# Mutating a minibinder against an expansin-like EG45 domain-containing protein

Target, an expansin-like EG45 domain-containing protein from a flowering plant: MYILSSNGYYHFYVLLTIIFYVIELAKSDIGTASRYSPPYSPTTCFGNDPTQFPSSNLFAAAGSGIWDNGASCGRQYLVKCISGSIEEACVPLDGPIQIRIVEFAENIVSEASSPIASIILSNAAFQTIANMSISVINIEFLQ

Starting minibinder: LPPLTPEQRQRVEYLKEALRAKGGRNLNPRERFVMKFLPPQERAYLEQFAREHGIDVALLRRQ

Computed backbone of the complex, before any changes:
């Protein structure tokens, strides 16, 4: 009776469920990734400053949907390979990789010849999550 | 010429390959971007390469 006798309890549970559901849905996006080869500097974000590259070599260029007029420079994303054109597209990995945005995709030449990718990964980043025999993968990504 | 770091050499070798293949003409957007912001020390290496290979140094300076 308590749950049914109080509109406050019902509204609180419904609100918490909606907030939790919305938080889960708002946390990740689906898109594509390709890769690009060295040289990786100069970058649009940081010029010739080598200290801006993570020591992991896990970095990327932002596609137009992420670029945000350069505000994405230095942002970090969790990236997971979901599929590609072949069965073995994704490397078996227990979780996403973390990459840092250092570049704008329009200022590089991607290995892919197809539509604008959401993120263009360093070769090291791409190789960590995907088979290098392909140049484009489907990804899930989260800031 | 003062010695280059590995990173500087990577940029210079990238541009040398583009010049050898294209002669300083029809550079792609990335090649142009790297060329445009190339520091003077690295540019000197590239100009030396261009002279040694009969490539017009003036094409490099228009970037």
């Amino acid at each position: 009776m308590y749950i049914l006798s109080s509109n406050g309890y019902y509204h609180f549970y419904v609100l918490l469920t909606i907030i939790f559901y919305v938080i889960e849905l708002a946390k990740s996006d689906i898109g594509t990734a390709s890769r690009y080869s060295p040289p990786y500097s100069p970058t649009t974000c940081f010029g010739n400053d080598p200290t801006q590259f993570p020591s992991s070599n896990l970095f990327a260029a932002a596609g137009s949907g992420i670029w945000d007029n350069g505000a994405s420079c230095g942002r970090q994303y969790l990236v997971k390979c979901i599929s590609g054109s072949i069965e073995e597209a994704c490397v078996p990995l227990d979780g996403p990789i973390q990459i840092r945005i250092v570049e704008f995709a329009e200022n590089i030449v991607s290995e892919a010849s197809s539509p604008i990718a959401s993120i263009i990964l360093s070769n090291a980043a791409f190789q960590t999550i995907a088979n290098m025999s392909i140049s484009v993968i489907n990804i899930e990504f989260l800031q | 010429l003062p010695p280059l770091t590995p990173e500087q050499r990577q940029r210079v070798e990238y541009l040398k390959e583009a010049l050898r293949a294209k002669g300083g003409r029809n550079l792609n957007p990335r090649e142009r971007f790297v060329m445009k912001f190339l520091p003077p020390q690295e540019r000197a290496y590239l100009e030396q390469f261009a002279r040694e290979h009969g490539i017009d140094v003036a094409l490099l300076r228009r970037q």

The site centres on a proline-rich target loop. From the binder's first helix, Gln10 rests on target Pro38, Arg11 and Tyr14 lie against target Pro39, and Glu7 and Arg11 hydrogen-bond to target Ser41. From its second helix, Phe33, Val34 and Phe37 meet target Pro42, while Arg30 reaches the loop's backbone.

All structures and binding effects here come from a model's predictions and its assessment of each interface, not from measurement. Each mutant is compared with the reference, the best design so far, and mutations always refer to the binder.

## Q10R and F33A

Q: What follows from arginine at 10 and alanine at 33?

A: The predicted effect is strongly negative, with no reliable binding pose. Alanine lacks the ring that covers target Pro42, Thr43 and Thr44, but the new charge near target Pro38 could also contribute.

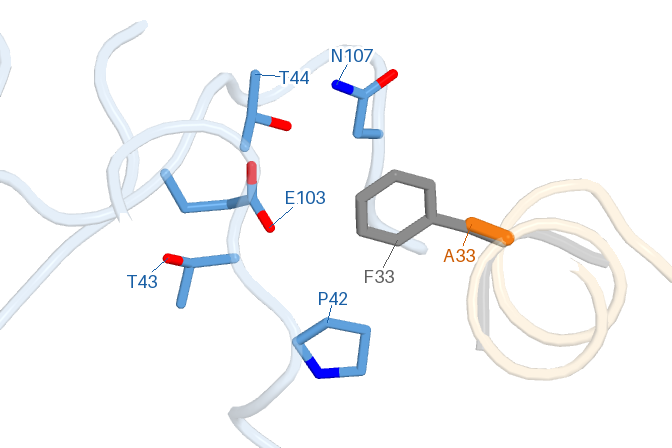
F33A overlaid on the earlier pose near target Pro42, Thr43 and Thr44, with the old side chain gray, the new orange and target residues blue. The close-ups each come from a single predicted structure, whose polar contacts are dashed; the text counts only contacts that most of the models share.

## R30E and F33L

Q: How does charge reversal at 30 fare alongside leucine at 33?

A: It comes out far behind in the prediction and cannot be placed confidently. Binder Arg30 hydrogen-bonds to the backbone of target Pro39 and Pro42, forms a salt bridge with target Glu103 and touches target Ile108. Glutamate cannot donate those bonds and may repel Glu103.

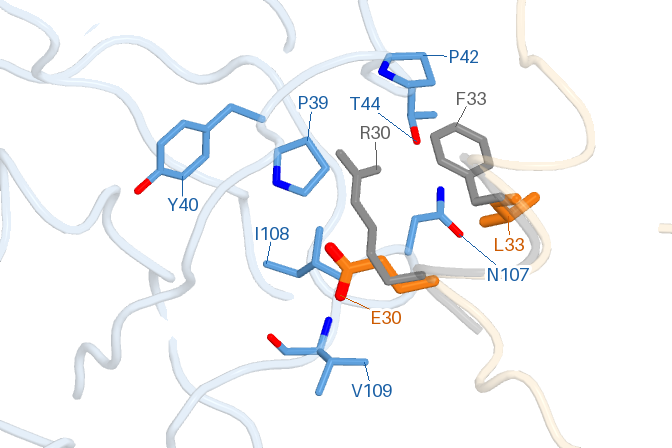
R30E and F33L overlaid on the earlier pose near target Pro39 and Pro42.

## Y14M and R30W

Q: What do methionine at 14 and tryptophan at 30 do?

A: They are predicted to be highly damaging, leaving the pose uncertain. Methionine removes a ring from target Pro39, and tryptophan probably cannot reproduce arginine's several polar contacts.

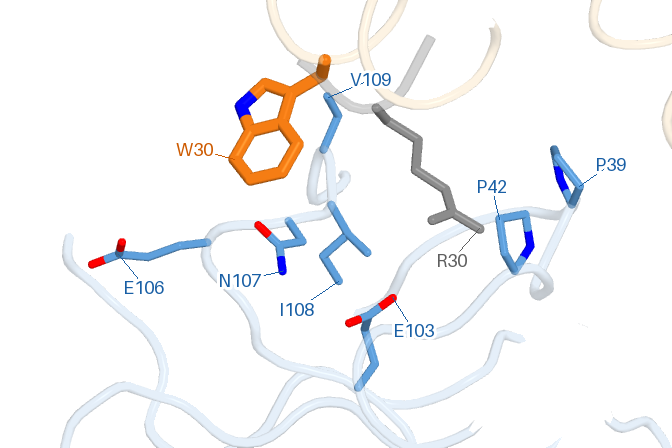
R30W overlaid on the earlier pose near target Pro39, Pro42 and Glu103.

## Q10D and F33Q

Q: What happens with aspartate at 10 and glutamine at 33?

A: This mutant far outperforms the reference in silico, and both mutations are carried forward. Binder Asp10 touches target Pro39 as well as Pro38. Binder Gln33 keeps target Pro42 and trades the threonine contacts for a hydrogen bond to target Asn107, whose amide plausibly suits a polar partner. Either mutation could drive the gain.

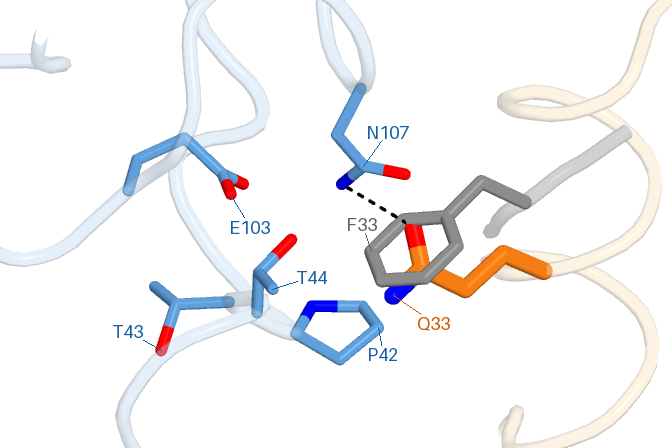
F33Q with target Pro42, Thr43, Thr44 and Asn107.

## Y14M and R30L

Q: How does methionine at 14 combine with leucine at 30?

A: The pair underperforms severely in silico, with no dependable pose. Leucine's side chain cannot hydrogen-bond to the target backbone, and losing the ring against target Pro39 may add to the cost.

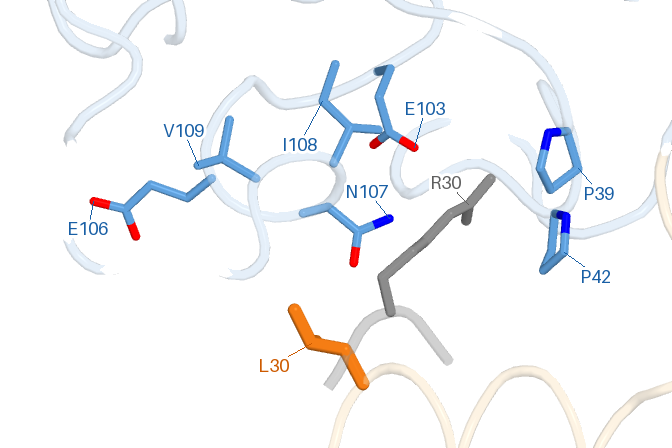
R30L overlaid on the earlier pose near target Pro39 and Pro42.

## D10Q and Q33V

Q: What if 10 returns to glutamine while 33 becomes valine?

A: The predicted effect is sharply negative, and the placement is unreliable. Valine cannot keep the hydrogen bond to target Asn107, though giving up binder Asp10 may matter too.

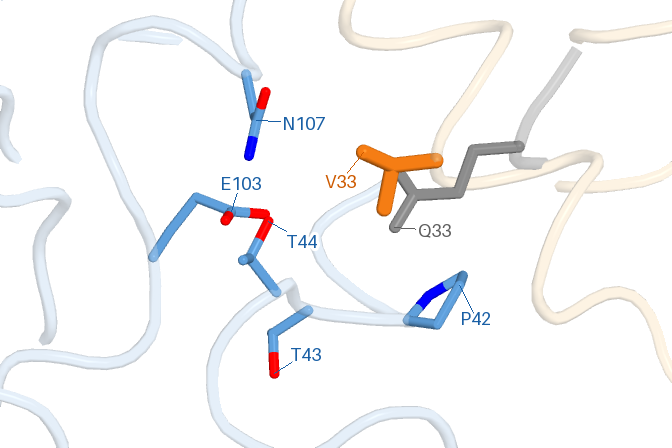
Q33V with target Pro42 and Asn107.

## D10M and R11I

Q: How do hydrophobic residues fare at 10 and 11?

A: They come out far behind in the prediction, without a convincing pose. Two charges beside the target's prolines disappear, and isoleucine cannot replace binder Arg11's hydrogen bond to target Ser41.

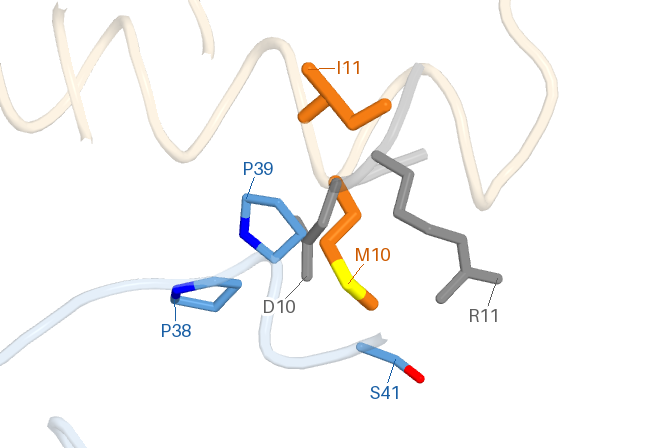
D10M and R11I with target Pro38, Pro39 and Ser41.

## Y14F and V34L

Q: What comes of removing a hydroxyl at 14 and adding a carbon at 34?

A: The combination is predicted to be very damaging, and no clear pose emerges. Binder Val34 only grazes target Pro39, Ser41 and Pro42. Leucine might crowd that loop, but the contacts do not settle the cause.

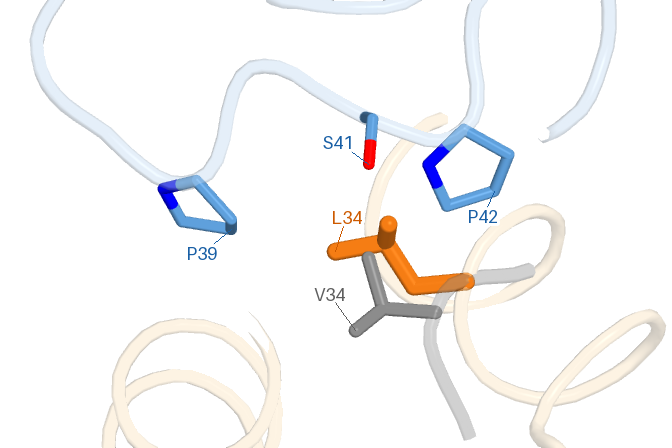
V34L with target Pro39, Ser41 and Pro42.

## F37Y and P39S

Q: What do tyrosine at 37 and serine at binder loop position 39 do?

A: The mutant comes out ahead in the prediction and becomes the reference. Binder Phe37 only brushes target Asn48 in the outgoing reference, whereas Tyr37 lies against target Pro42, Gly47 and Asn48. Its polar tip may suit this stretch. Binder position 39 makes no lasting contact before or after, although an indirect effect remains possible.

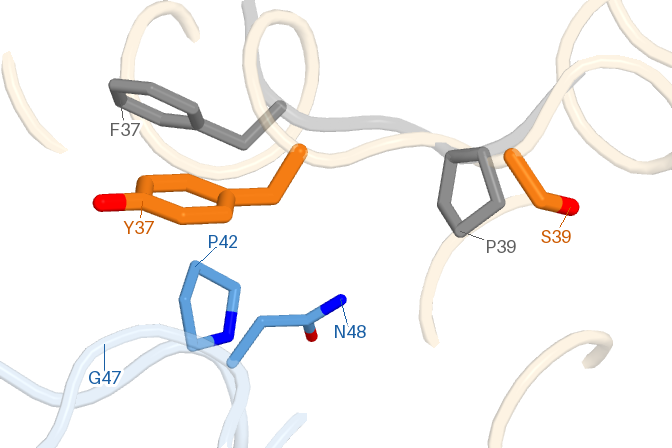
F37Y and P39S with target Pro42, Gly47 and Asn48.

## R30N and Q33F

Q: What if 30 becomes asparagine while 33 returns to phenylalanine?

A: The mutant underperforms heavily in silico, with its pose unresolved. Asparagine is probably too short to reach the target backbone as arginine does, and phenylalanine cannot hydrogen-bond to target Asn107.

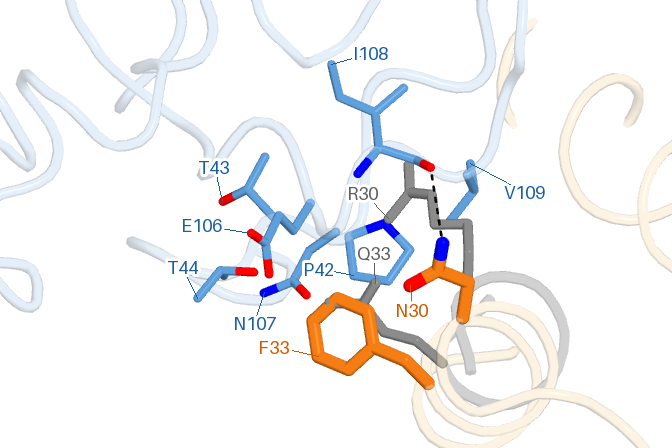
R30N and Q33F with target Pro42, Asn107 and Ile108.

## Y14F and H53N

Q: How does phenylalanine at 14 fare with asparagine at 53?

A: The pair is predicted to be tolerated, finishing about level, and the reference stays. Binder Phe14 still rests on target Pro39, while position 53, in the third helix, has no stable target contact. The hydroxyl therefore seems dispensable, which casts suspicion on V34L in the earlier pairing.

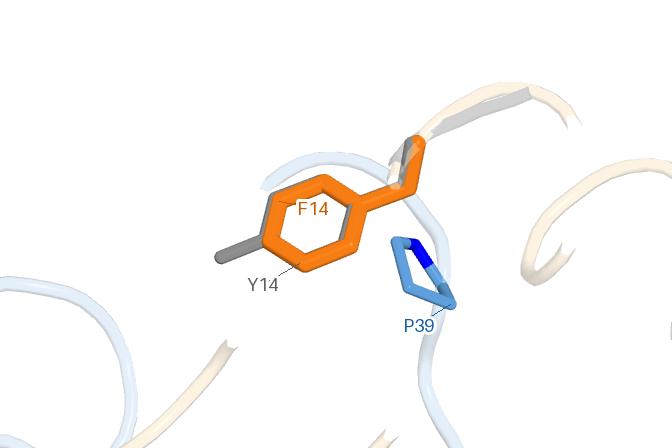
Y14F with target Pro39.

## D10K and R30A

Q: What results from lysine at 10 and alanine at 30?

A: The predicted effect is strongly negative, with no trustworthy pose. Alanine removes the hydrogen-bond donors serving target Pro39 and Pro42, while lysine reverses the charge beside target Pro38. Their effects cannot be separated.

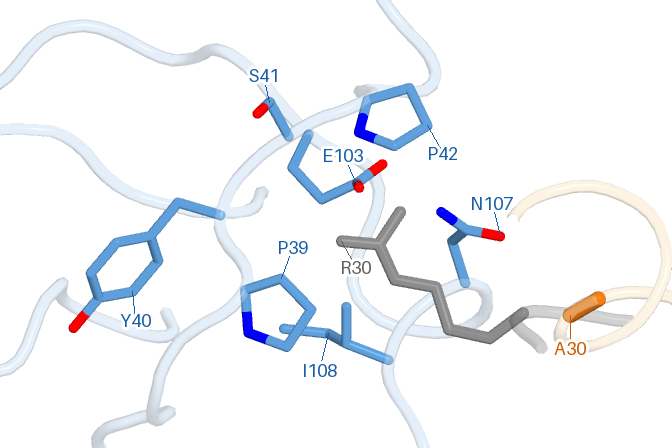
R30A overlaid on the earlier pose near target Pro39 and Pro42.

## R11M and Y37N

Q: What happens with methionine at 11 and asparagine at 37?

A: The mutant comes out behind in the prediction, and the binder shifts. Its Met11 meets target Ile30, Ile82 and Asn138 instead of Pro39 and Ser41. Its Asn37 touches target Val136 and makes a backbone hydrogen bond with target Asn138. Binder Gln33 also loses its bond to target Asn107, suggesting that the replaced residues help position the whole interface.

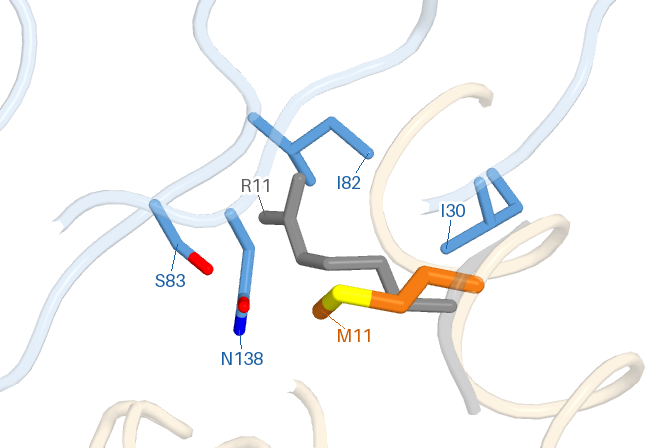
R11M near target Ile30, Ile82 and Asn138, with the old binder overlaid on the new pose.

## D10P and Y37I

Q: How do proline at 10 and isoleucine at 37 fare?

A: They are predicted to be highly damaging, though the contacts explain little. Binder Pro10 keeps target Pro38 and Pro39, binder Ile37 loses only target Gly47, and binder Arg30 gains packing against target Pro42. Proline may strain the first helix, and isoleucine may fit less well than a flat ring.

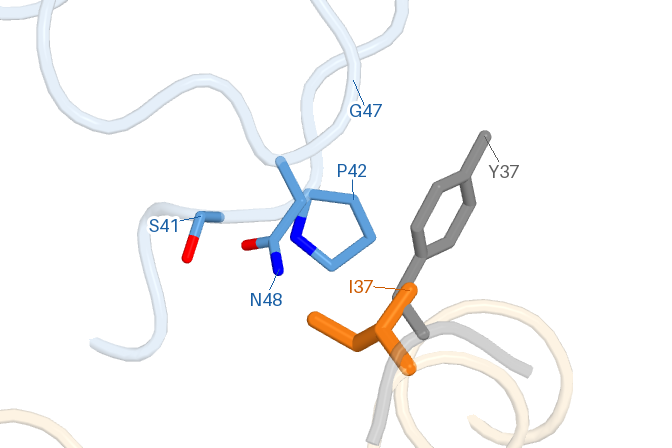
Y37I with target Pro42, Gly47 and Asn48.

## D10L and R30F

Q: What do leucine at 10 and phenylalanine at 30 do?

A: The mutant falls far behind in the prediction and lacks a credible pose. Both positions lose their charge, and phenylalanine offers no donor for the target backbone at Pro39 and Pro42.

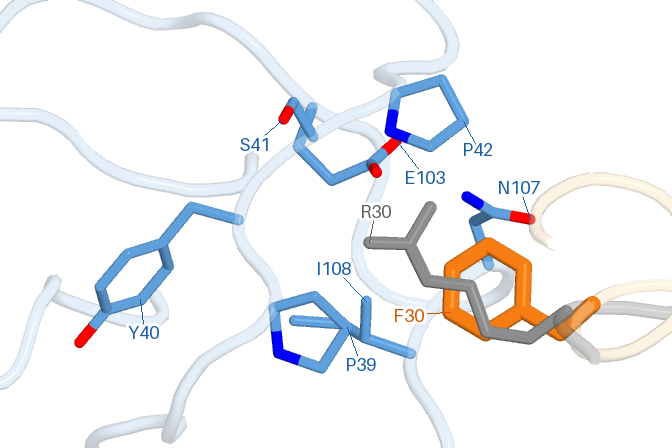
R30F overlaid on the earlier pose near target Pro39 and Pro42.

## R11F and R30L

Q: What if the arginines at 11 and 30 both become hydrophobic residues?

A: The predicted effect is negative, and the binder docks differently. Its Phe11 lies against target Ile30, Ile82 and Asn138, while its Leu30 only skims target Ile30, Gly31 and Ser118. Without the arginines' hydrogen bonds, the proline-rich loop apparently no longer holds it.

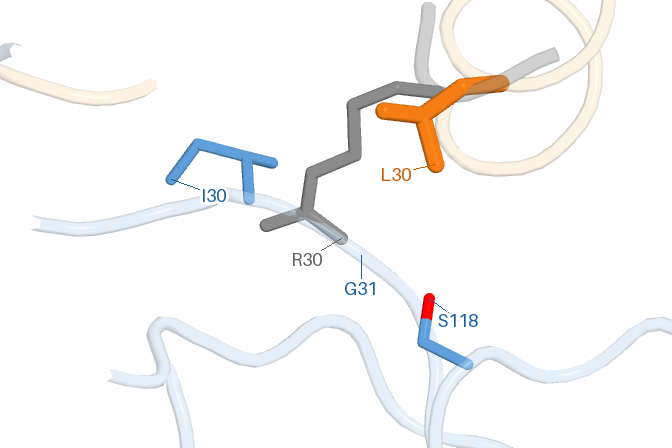
R30L near target Ile30, Gly31 and Ser118, with the old binder overlaid on the new pose.

## D10Y and Q33Y

Q: How do tyrosines fare at both 10 and 33?

A: They underperform by a wide margin in silico. Both retain the proline contacts, and binder Tyr33 exchanges the hydrogen bond to target Asn107 for one to the backbone of target Thr43. Binder Glu7 even gains bonds to target Tyr40 and Ser41. Losing Asn107 may matter, but the contacts alone do not explain so large a drop.

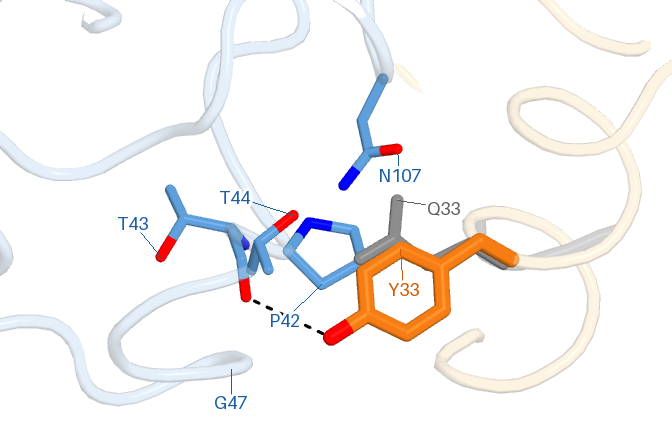
Q33Y with target Pro42, Thr43 and Asn107.

## What this target wants from a binder

The best design carries Q10D, F33Q, F37Y and P39S and comes out far ahead of the start in the prediction: LPPLTPEQRDRVEYLKEALRAKGGRNLNPRERQVMKYLSPQERAYLEQFAREHGIDVALLRRQ

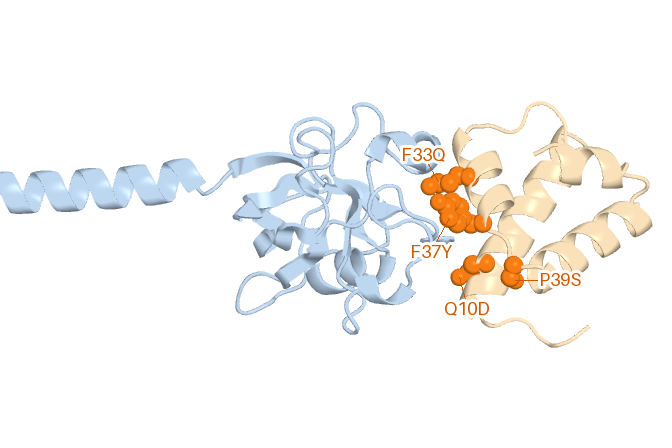
The final complex, with the target pale blue, the binder pale orange and side chains that differ from the start as orange spheres.

Six binder positions carry this confidently modelled interface, though paired mutations make each individual preference an inference. On the first helix, the predictions favor aspartate at 10 beside target Pro38 and Pro39, arginine at 11 bonding to target Ser41, and tyrosine or phenylalanine at 14 against target Pro39. On the second, they favor arginine at 30 for the target loop's backbone, glutamine at 33 for target Asn107, and tyrosine at 37 across target Pro42, Gly47 and Asn48.

They argue against replacing either arginine, trading away the Asp10 and Gln33 pair, removing the ring at 37 and, probably, enlarging Val34. Overall, they favor side chains that cover the target's prolines while keeping specific hydrogen bonds around them.